# Side-chain chemistry of a minibinder against a 2Fe-2S ferredoxin domain

A surface that mixes carboxylates, nonpolar side chains and exposed backbone poses a chemical problem: a binder must cover the nonpolar parts without stripping water from polar groups that it cannot partner. The target here, a 2Fe-2S ferredoxin-type domain-containing protein from Alphaproteobacteria, presents such a surface to a helical minibinder of 87 residues. All structures and binding outcomes below are computed rather than measured.

Target sequence: MDTQKITFSFVSPDGDRQDVTASPGETVMQVAYQHGIEGIAAECGGSMSCGTCHVVLDAAAFERLDAPTEGEIEMLDLVSSARQPTSRLSCQVKVSEGLAGASVHIPESQF

Starting binder: SAHRREEYISQIAGMVLQIWRGDRERLRRIFELMVASPKLSPRIKNIVREVIANINRKEEFLAAMKRLLQTMSEREAQAAADILRAN

The two are predicted to dock like this:
């Protein structure tokens, strides 16, 4: 039952860093909501249909985590004009050991 | 406002992809309702017709959908979202 907590950071468009600690199984979007992180909308409720939960991962974290599904890629393509090679929908990124020490960058604009 | 438009655009994208994966004929009928709606401009209706025409060609469908989402005003996005939610 004891699960190790994972620490990672949100980085605002201005470069401000906020370290957070979360449990495996939570999503990055849920953690952002819980910590009051601006720039990630919580109104979609975690549904991949939202598209307002776009984040950019550092390359190492992106490679360590499971690859995005085709559905996530399609959604990013439709709604994320600032999409980068390591873009993810934060509602689809589960907290895991692969996220430990990662930087999760919040884009200036979601659309 | 910019936030409200983004909300509608997100809802539309998610609903369209979900339906498109499962029942493209239902999606076609929903888009036909959009073409018939007095709340959408002729420019938007033309893009919707392009979406319909490409509904079975994934890359062309997604490209037309992207243009649609980028072109709709807030009011048009609201109207499109309402049609999707009702059908």
């Amino acid at each position: 039952m004891d699960t190790q907590k994972i620490t990672f950071s949100f980085v605002s468009p201005d470069g401000d860093r906020q370290d957070v600690t979360a449990s495996p199984g939570e999503t990055v979007m849920q953690v952002a909501y819980q910590h009051g992180i601006e720039g990630i909308a919580a109104e979609c409720g975690g549904s991949m249909s939202c598209g307002t939960c776009h984040v950019v991962l550092d390359a190492a974290a992106f490679e360590r985590l499971d690859a995005p599904t085709e559905g996530e890629i399609e959604m990013l393509d439709l709604v994320s004009s600032a999409r980068q090679p390591t873009s993810r929908l934060s509602c689809q990124v589960k907290v895991s050991e692969g996220l430990a020490g990662a930087s999760v960058h919040i884009p200036e604009s979601q659309f | 406002s910019a936030h409200r438009r983004e909300e509608y655009i997100s809802q539309i994208a998610g609903m369209v992809l979900q339906i498109w994966r499962g029942d493209r004929e239902r999606l076609r009928r929903i888009f036909e309702l959009m073409v018939a709606s007095p709340k959408l401009s002729p420019r938007i209706k033309n893009i919707v017709r392009e979406v319909i025409a490409n509904i079975n060609r994934k890359e062309e469908f997604l490209a037309a959908m992207k243009r649609l989402l980028q072109t709709m005003s807030e009011r048009e996005a609201q109207a499109a979202a309402d049609i999707l939610r009702a059908n």

Helix 1 of the starting binder lies against the target's E43, C50, E74, M75, L78 and F111, while helix 4 meets the target's E70, E74, D77 and L78. Each round makes substitutions in the best design so far, called the reference, and is judged against it. Residues belong to the binder unless identified as the target's.

## Round 1: A2P

A2, at the start of helix 1, has no lasting contact with the target. Proline leaves predicted affinity essentially unchanged and is not kept. It makes no stable contact either, and is probably tolerated because the first turn of a helix does not need the backbone NH that proline lacks.

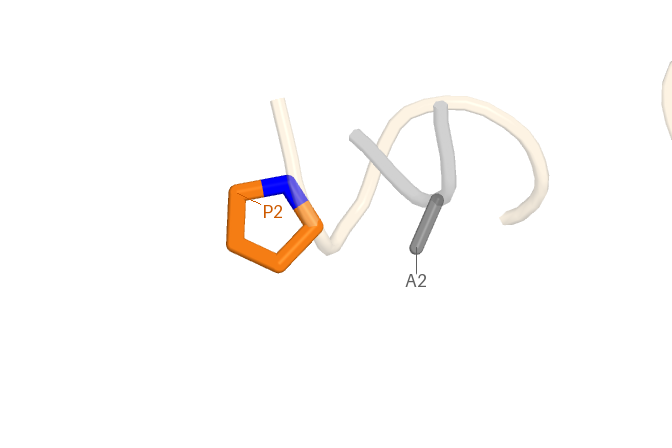
A2P, with the old side chain gray and the new one orange; target residues, blue in close-ups, are too distant to appear. Only one of the repeated predictions is pictured each time, with dashes for its possible hydrogen bonds; the text goes by what most predictions agree on, which may be fewer bonds.

## Round 2: R21L

R21 in helix 1 forms a salt bridge with the target's E74. With leucine in its place, predicted affinity decreases sharply, and the reference stands. The model finds no reliable placement for the variant. Leucine cannot pair with a carboxylate, so loss of the bridge is the likely cause.

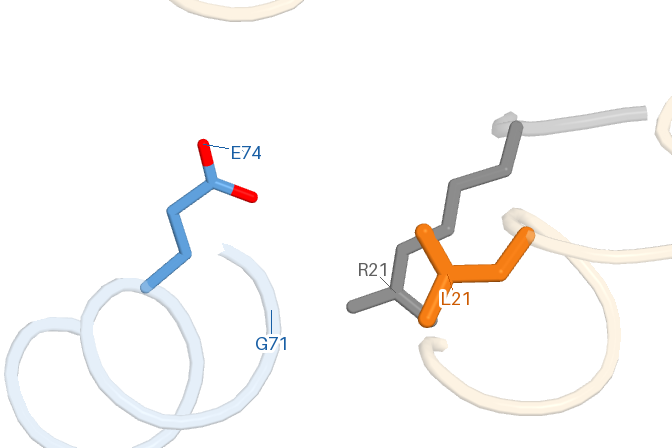
R21L beside the target's G71 and E74.

## Round 3: G14A

G14 in helix 1 only grazes the target's S49 and M75. The alanine variant is about as likely to bind, by the model, and is set aside. Its methyl group rests on the target's M75, but E7 and S10 lose their respective contacts with target residues E43 and C50, so the changes may cancel.

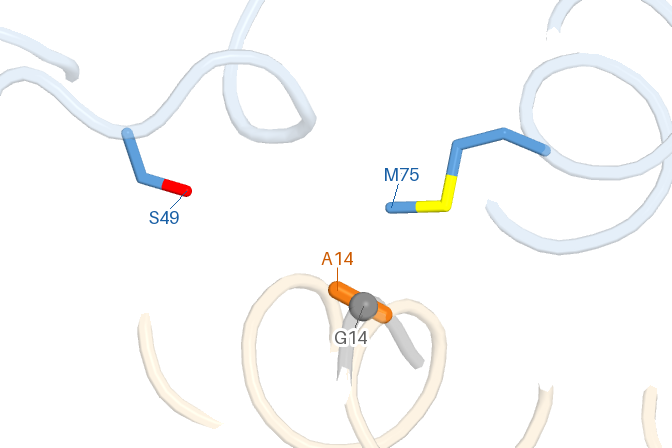
G14A with the target's S49 and M75.

## Round 4: I9V+S10T+L17K

Along helix 1, I9 touches the target's F111, S10 its C50, and L17 its E74, M75 and L78. The triple substitution is far less likely to bind, by the model, and is discarded. No dependable complex emerges. Burying a lysine charge against methionine and leucine is a plausible cause, although its effect is not isolated.

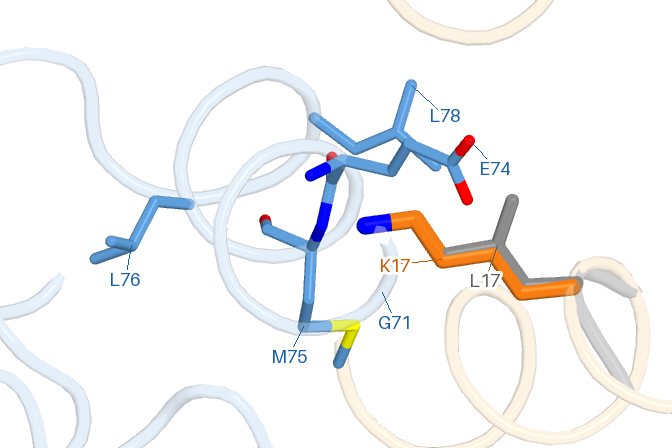
L17K, overlaid on the reference pose, among the target's G71, E74, M75, L76 and L78.

## Round 5: L62E

L62 in helix 4 sits against the target's L78. Glutamate here brings a large decrease in predicted affinity, so leucine stays. The binding mode becomes uncertain, probably because the substitution both removes a hydrophobic contact and brings negative charge toward the target's E74 and D77.

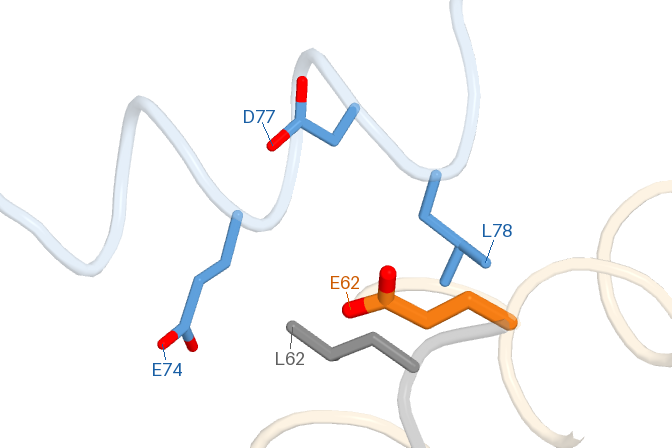
L62E near the target's E74, D77 and L78.

## Round 6: E7R+G14L+K58R

E7 lies against the target's like-charged E43, G14 skims its S49 and M75, and K58 in helix 4 forms salt bridges with its E70 and E74. Predicted affinity holds roughly level, and the reference is retained.

R58 preserves both bridges, whereas R7 and L14 merely brush the target's S49 and M75, respectively. H3 gains contact with the target's E43, and S10 leaves its C50. Either basic residue seems to serve at position 58.

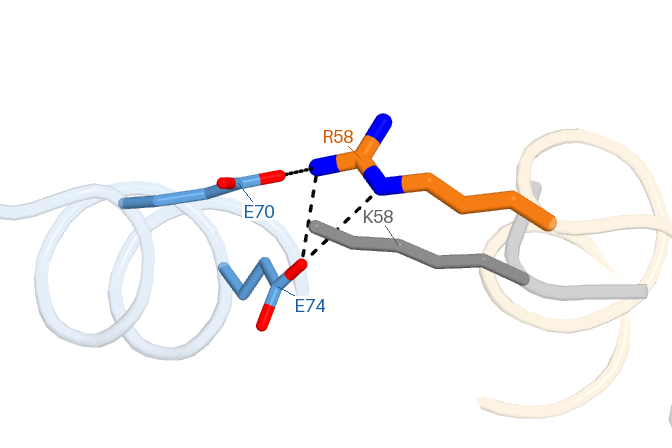
K58R with the target's E70 and E74.

## Round 7: L17F+W20Y+Q70F

L17 covers the target's E74, M75 and L78, nearby W20 just reaches that glutamate, and Q70 in helix 4 has no regular partner. Predicted affinity decreases steeply, and all three substitutions are dropped. The variant cannot be placed with confidence. A rigid phenyl ring may fit poorly at position 17, but the other changes could also contribute.

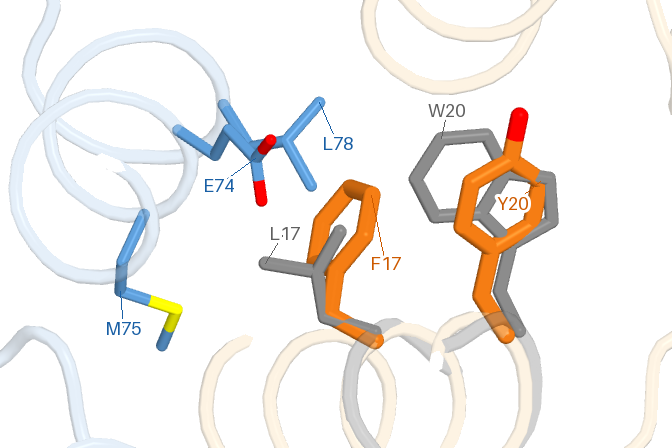
L17F+W20Y, overlaid on the reference pose, with the target's E74, M75 and L78.

## Round 8: E6L+E7Y+L69W

E6 and E7 contact the target's F111 and E43, respectively, while L69 in helix 4 meets its L78. By the model, this combination is less likely to bind, and it is not adopted. Its orientation is uncertain, so contacts cannot explain the result, though two new aromatic rings might crowd the interface.

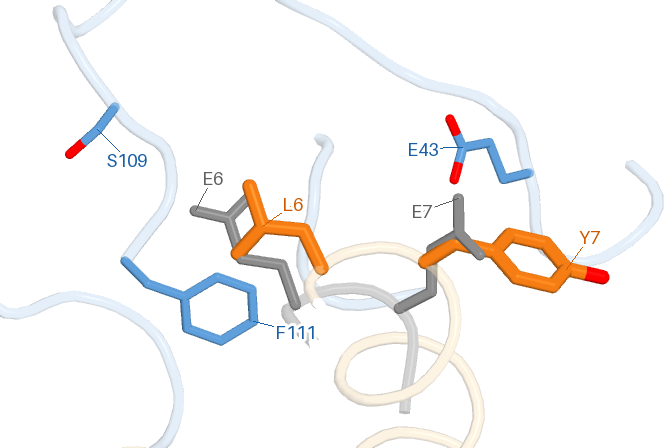
E6L+E7Y near the target's E43, S109 and F111.

## Round 9: S10M

S10 rests against C50 in a target loop. Methionine makes no appreciable difference to predicted affinity, and serine remains. The longer side chain reaches the target's C50, G51, V79 and F111, while E7 stops packing against its E43. The cost of ordering a flexible methionine may offset the wider contact.

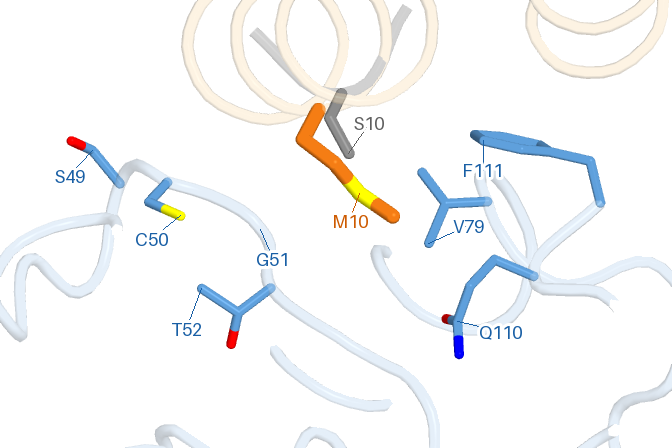
S10M among the target's S49, C50, G51, T52, V79, Q110 and F111.

## Round 10: A2P+S10V+G14K

A2 has no steady partner, S10 touches the target's C50, and G14 scarcely reaches its S49 and M75. Predicted affinity increases, and the variant becomes the reference.

K14 hydrogen bonds to the backbone of the target's C50 and lies along its M75. V10 makes only glancing contacts, and P2 none that persist. H3 now packs against and hydrogen bonds to the target's E43, E7 leaves that like charge, and I9 loses the target's F111. Lysine plausibly suits this spot by combining a nonpolar stem with a donor tip, but the gain belongs to the three substitutions together.

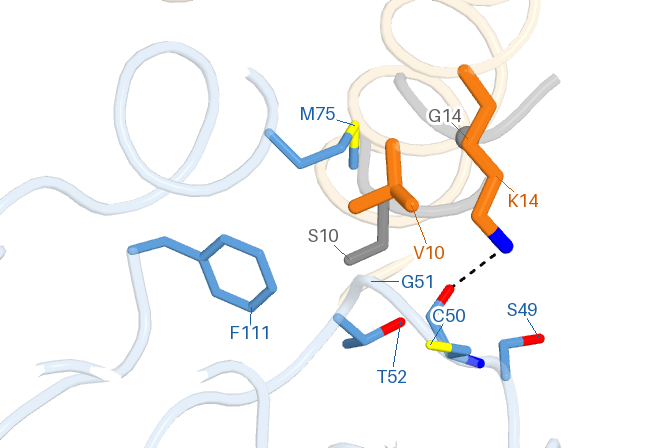
S10V+G14K with the target's S49, C50, G51, T52, M75 and F111.

## Round 11: E6H

E6, early in helix 1, lies against the target's F111. With histidine, the design is more likely to bind, by the model, and is carried forward as the reference.

H6 keeps that contact, packs against the target's T52 and hydrogen bonds to its backbone. P2 now meets the target's F111, and V10 its V79. Imidazole probably fits because it offers both a flat face to the phenyl ring and a polar nitrogen to the loop.

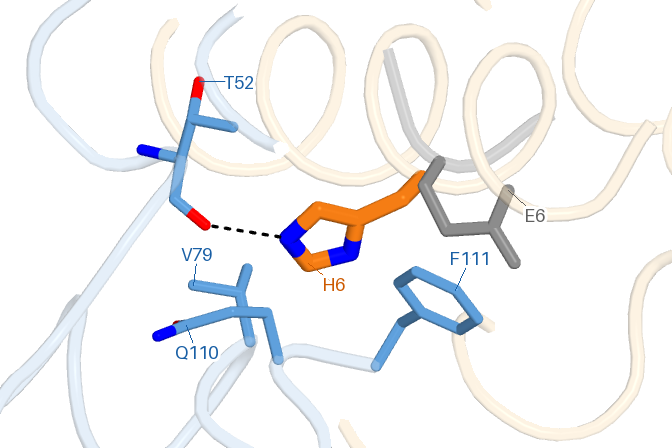
E6H beside the target's T52, V79, Q110 and F111.

## Round 12: P2W+V10L+K66P

In this reference, P2 touches the target's F111, V10 meets its G51 and V79, and K66 forms a salt bridge with its D77. The substitutions cause a large decrease in predicted affinity and are rejected. No convincing bound arrangement is found. Proline removes the charge at position 66 and may distort helix 4, although the bulkier residues at 2 and 10 could share responsibility.

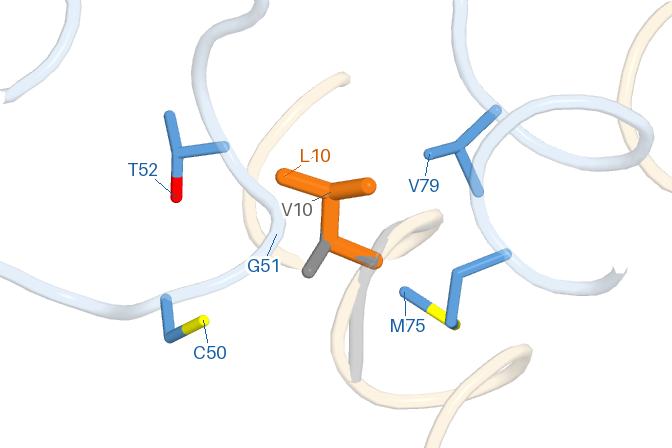
V10L, overlaid on the reference pose, with the target's C50, G51, T52, M75 and V79.

## Round 13: I9W+R21K+K66Y

I9 lightly touches the target's V79, while R21 and K66 pair with its E74 and D77, respectively. Predicted affinity decreases, leaving the reference in place.

W9 packs against the target's V79 and F111 and hydrogen bonds to its L78 backbone. K21 keeps its salt bridge, but Y66 trades one for contact with the target's L78 and S81. H3 loses its hydrogen bond to the target's E43 and its contact with target F111, and V10 loses target V79. The added aromatic packing apparently fails to repay these losses.

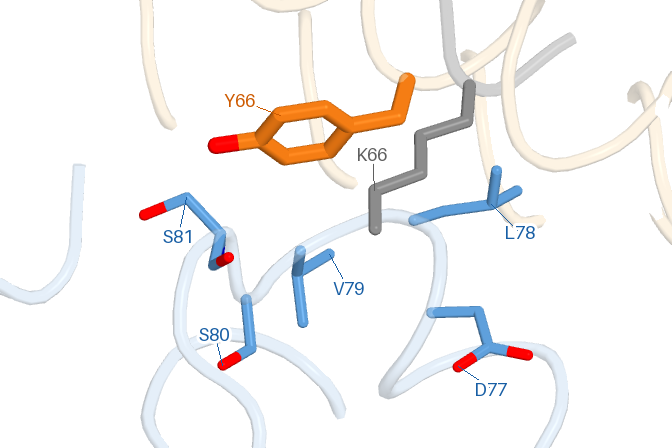
K66Y alongside the target's D77, L78, V79, S80 and S81.

## Round 14: R21Q+K58E+L69H

R21 pairs with the target's E74, K58 bridges its E70 and E74, and L69 rests on its L78. The model rates the variant less likely to bind, and it is not kept.

Q21 hydrogen bonds to the target's E74, and H69 stays on its L78, adding a backbone hydrogen bond. E58, however, faces both target glutamates. Exchanging salt bridges for repulsion probably outweighs the new bonds.

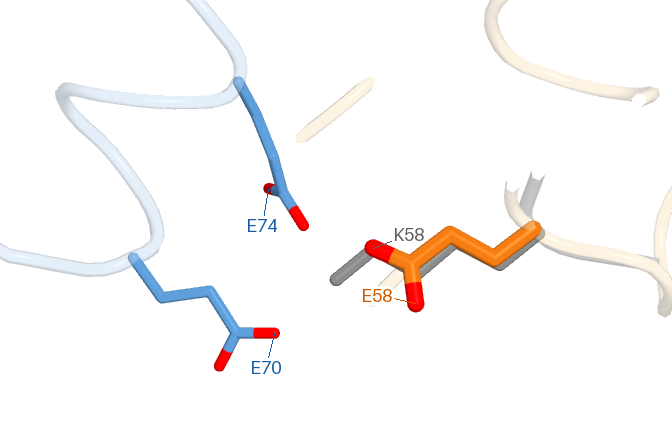
K58E with the target's E70 and E74.

## Round 15: H6L

H6 contacts the target's T52 and F111 and hydrogen bonds to the threonine's backbone. With leucine, predicted affinity decreases greatly, so histidine is retained.

L6 touches both residues but cannot make the bond. P2 and H3 also lose the target's F111, and H3 its hydrogen bond to target E43. This single substitution suggests that packing alone is insufficient here, and that histidine helps position the start of helix 1.

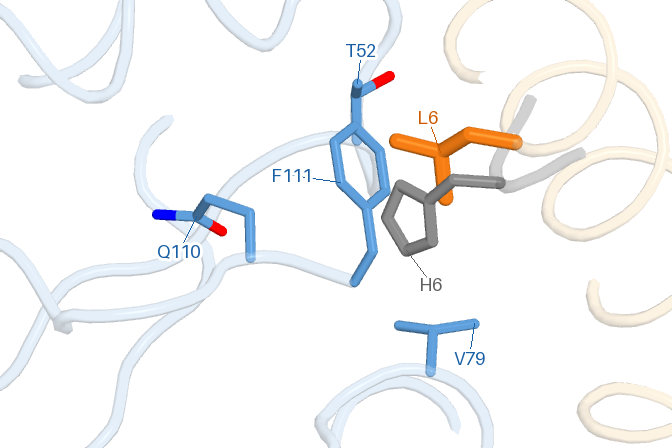
H6L beside the target's T52, V79, Q110 and F111.

## Round 16: P2M+H6A+M65Y

P2 and H6 share the target's F111, H6 also bonds to its T52, and M65 in helix 4 grazes its L78. This variant is much less likely to bind, by the model, and is discarded. It has no well-defined docking geometry. Loss of the imidazole would fit round 15, though the three effects cannot be separated.

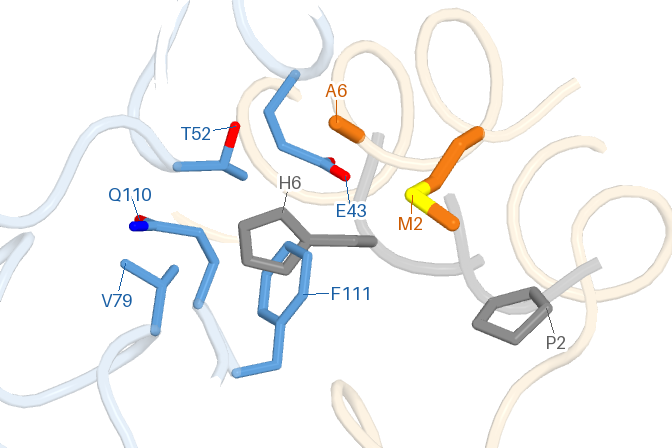
P2M+H6A with the target's E43, T52, V79, Q110 and F111.

## The resulting design: A2P+E6H+S10V+G14K

The best design overall is the reference from round 11. Its predicted affinity is far above that of the starting binder, and its interface is modelled with confidence.

Final binder: SPHRRHEYIVQIAKMVLQIWRGDRERLRRIFELMVASPKLSPRIKNIVREVIANINRKEEFLAAMKRLLQTMSEREAQAAADILRAN

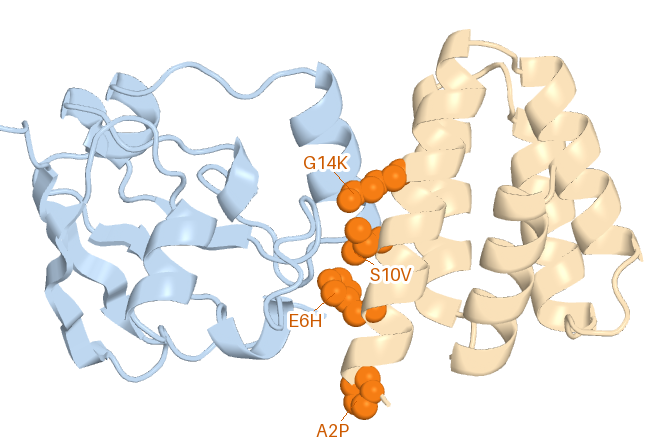
The final complex, with the target pale blue, the binder pale orange and side chains that differ from the start as orange spheres.

## What this target asks of a binder

At the target's loops, the predictions favor side chains that both pack and hydrogen bond to backbone. Histidine at position 6, facing the target's T52 and F111, has the clearest support. Lysine at 14, reaching the target's C50, and valine at 10 are supported only as part of a combination with P2. Nearby, H3 partners the target's E43.

Over the target's M75 and L78, the favored surface is aliphatic, formed by A13, L17, L62 and L69. Around it, the predictions favor positive charge at 21, 58 and 66, opposite the target's E70, E74 and D77. Of these positions, only 21 and 62 are tested singly.

The changes most clearly disfavored are leucine at 6 or 21 and an acid at 62. Combined substitutions also caution against charge or an aromatic ring at 17, an acid at 58 and proline within helix 4. Extra nonpolar contact at 10 or 14 does not by itself increase predicted affinity, so packing is best added where it preserves the hydrogen bonds and salt bridges around it.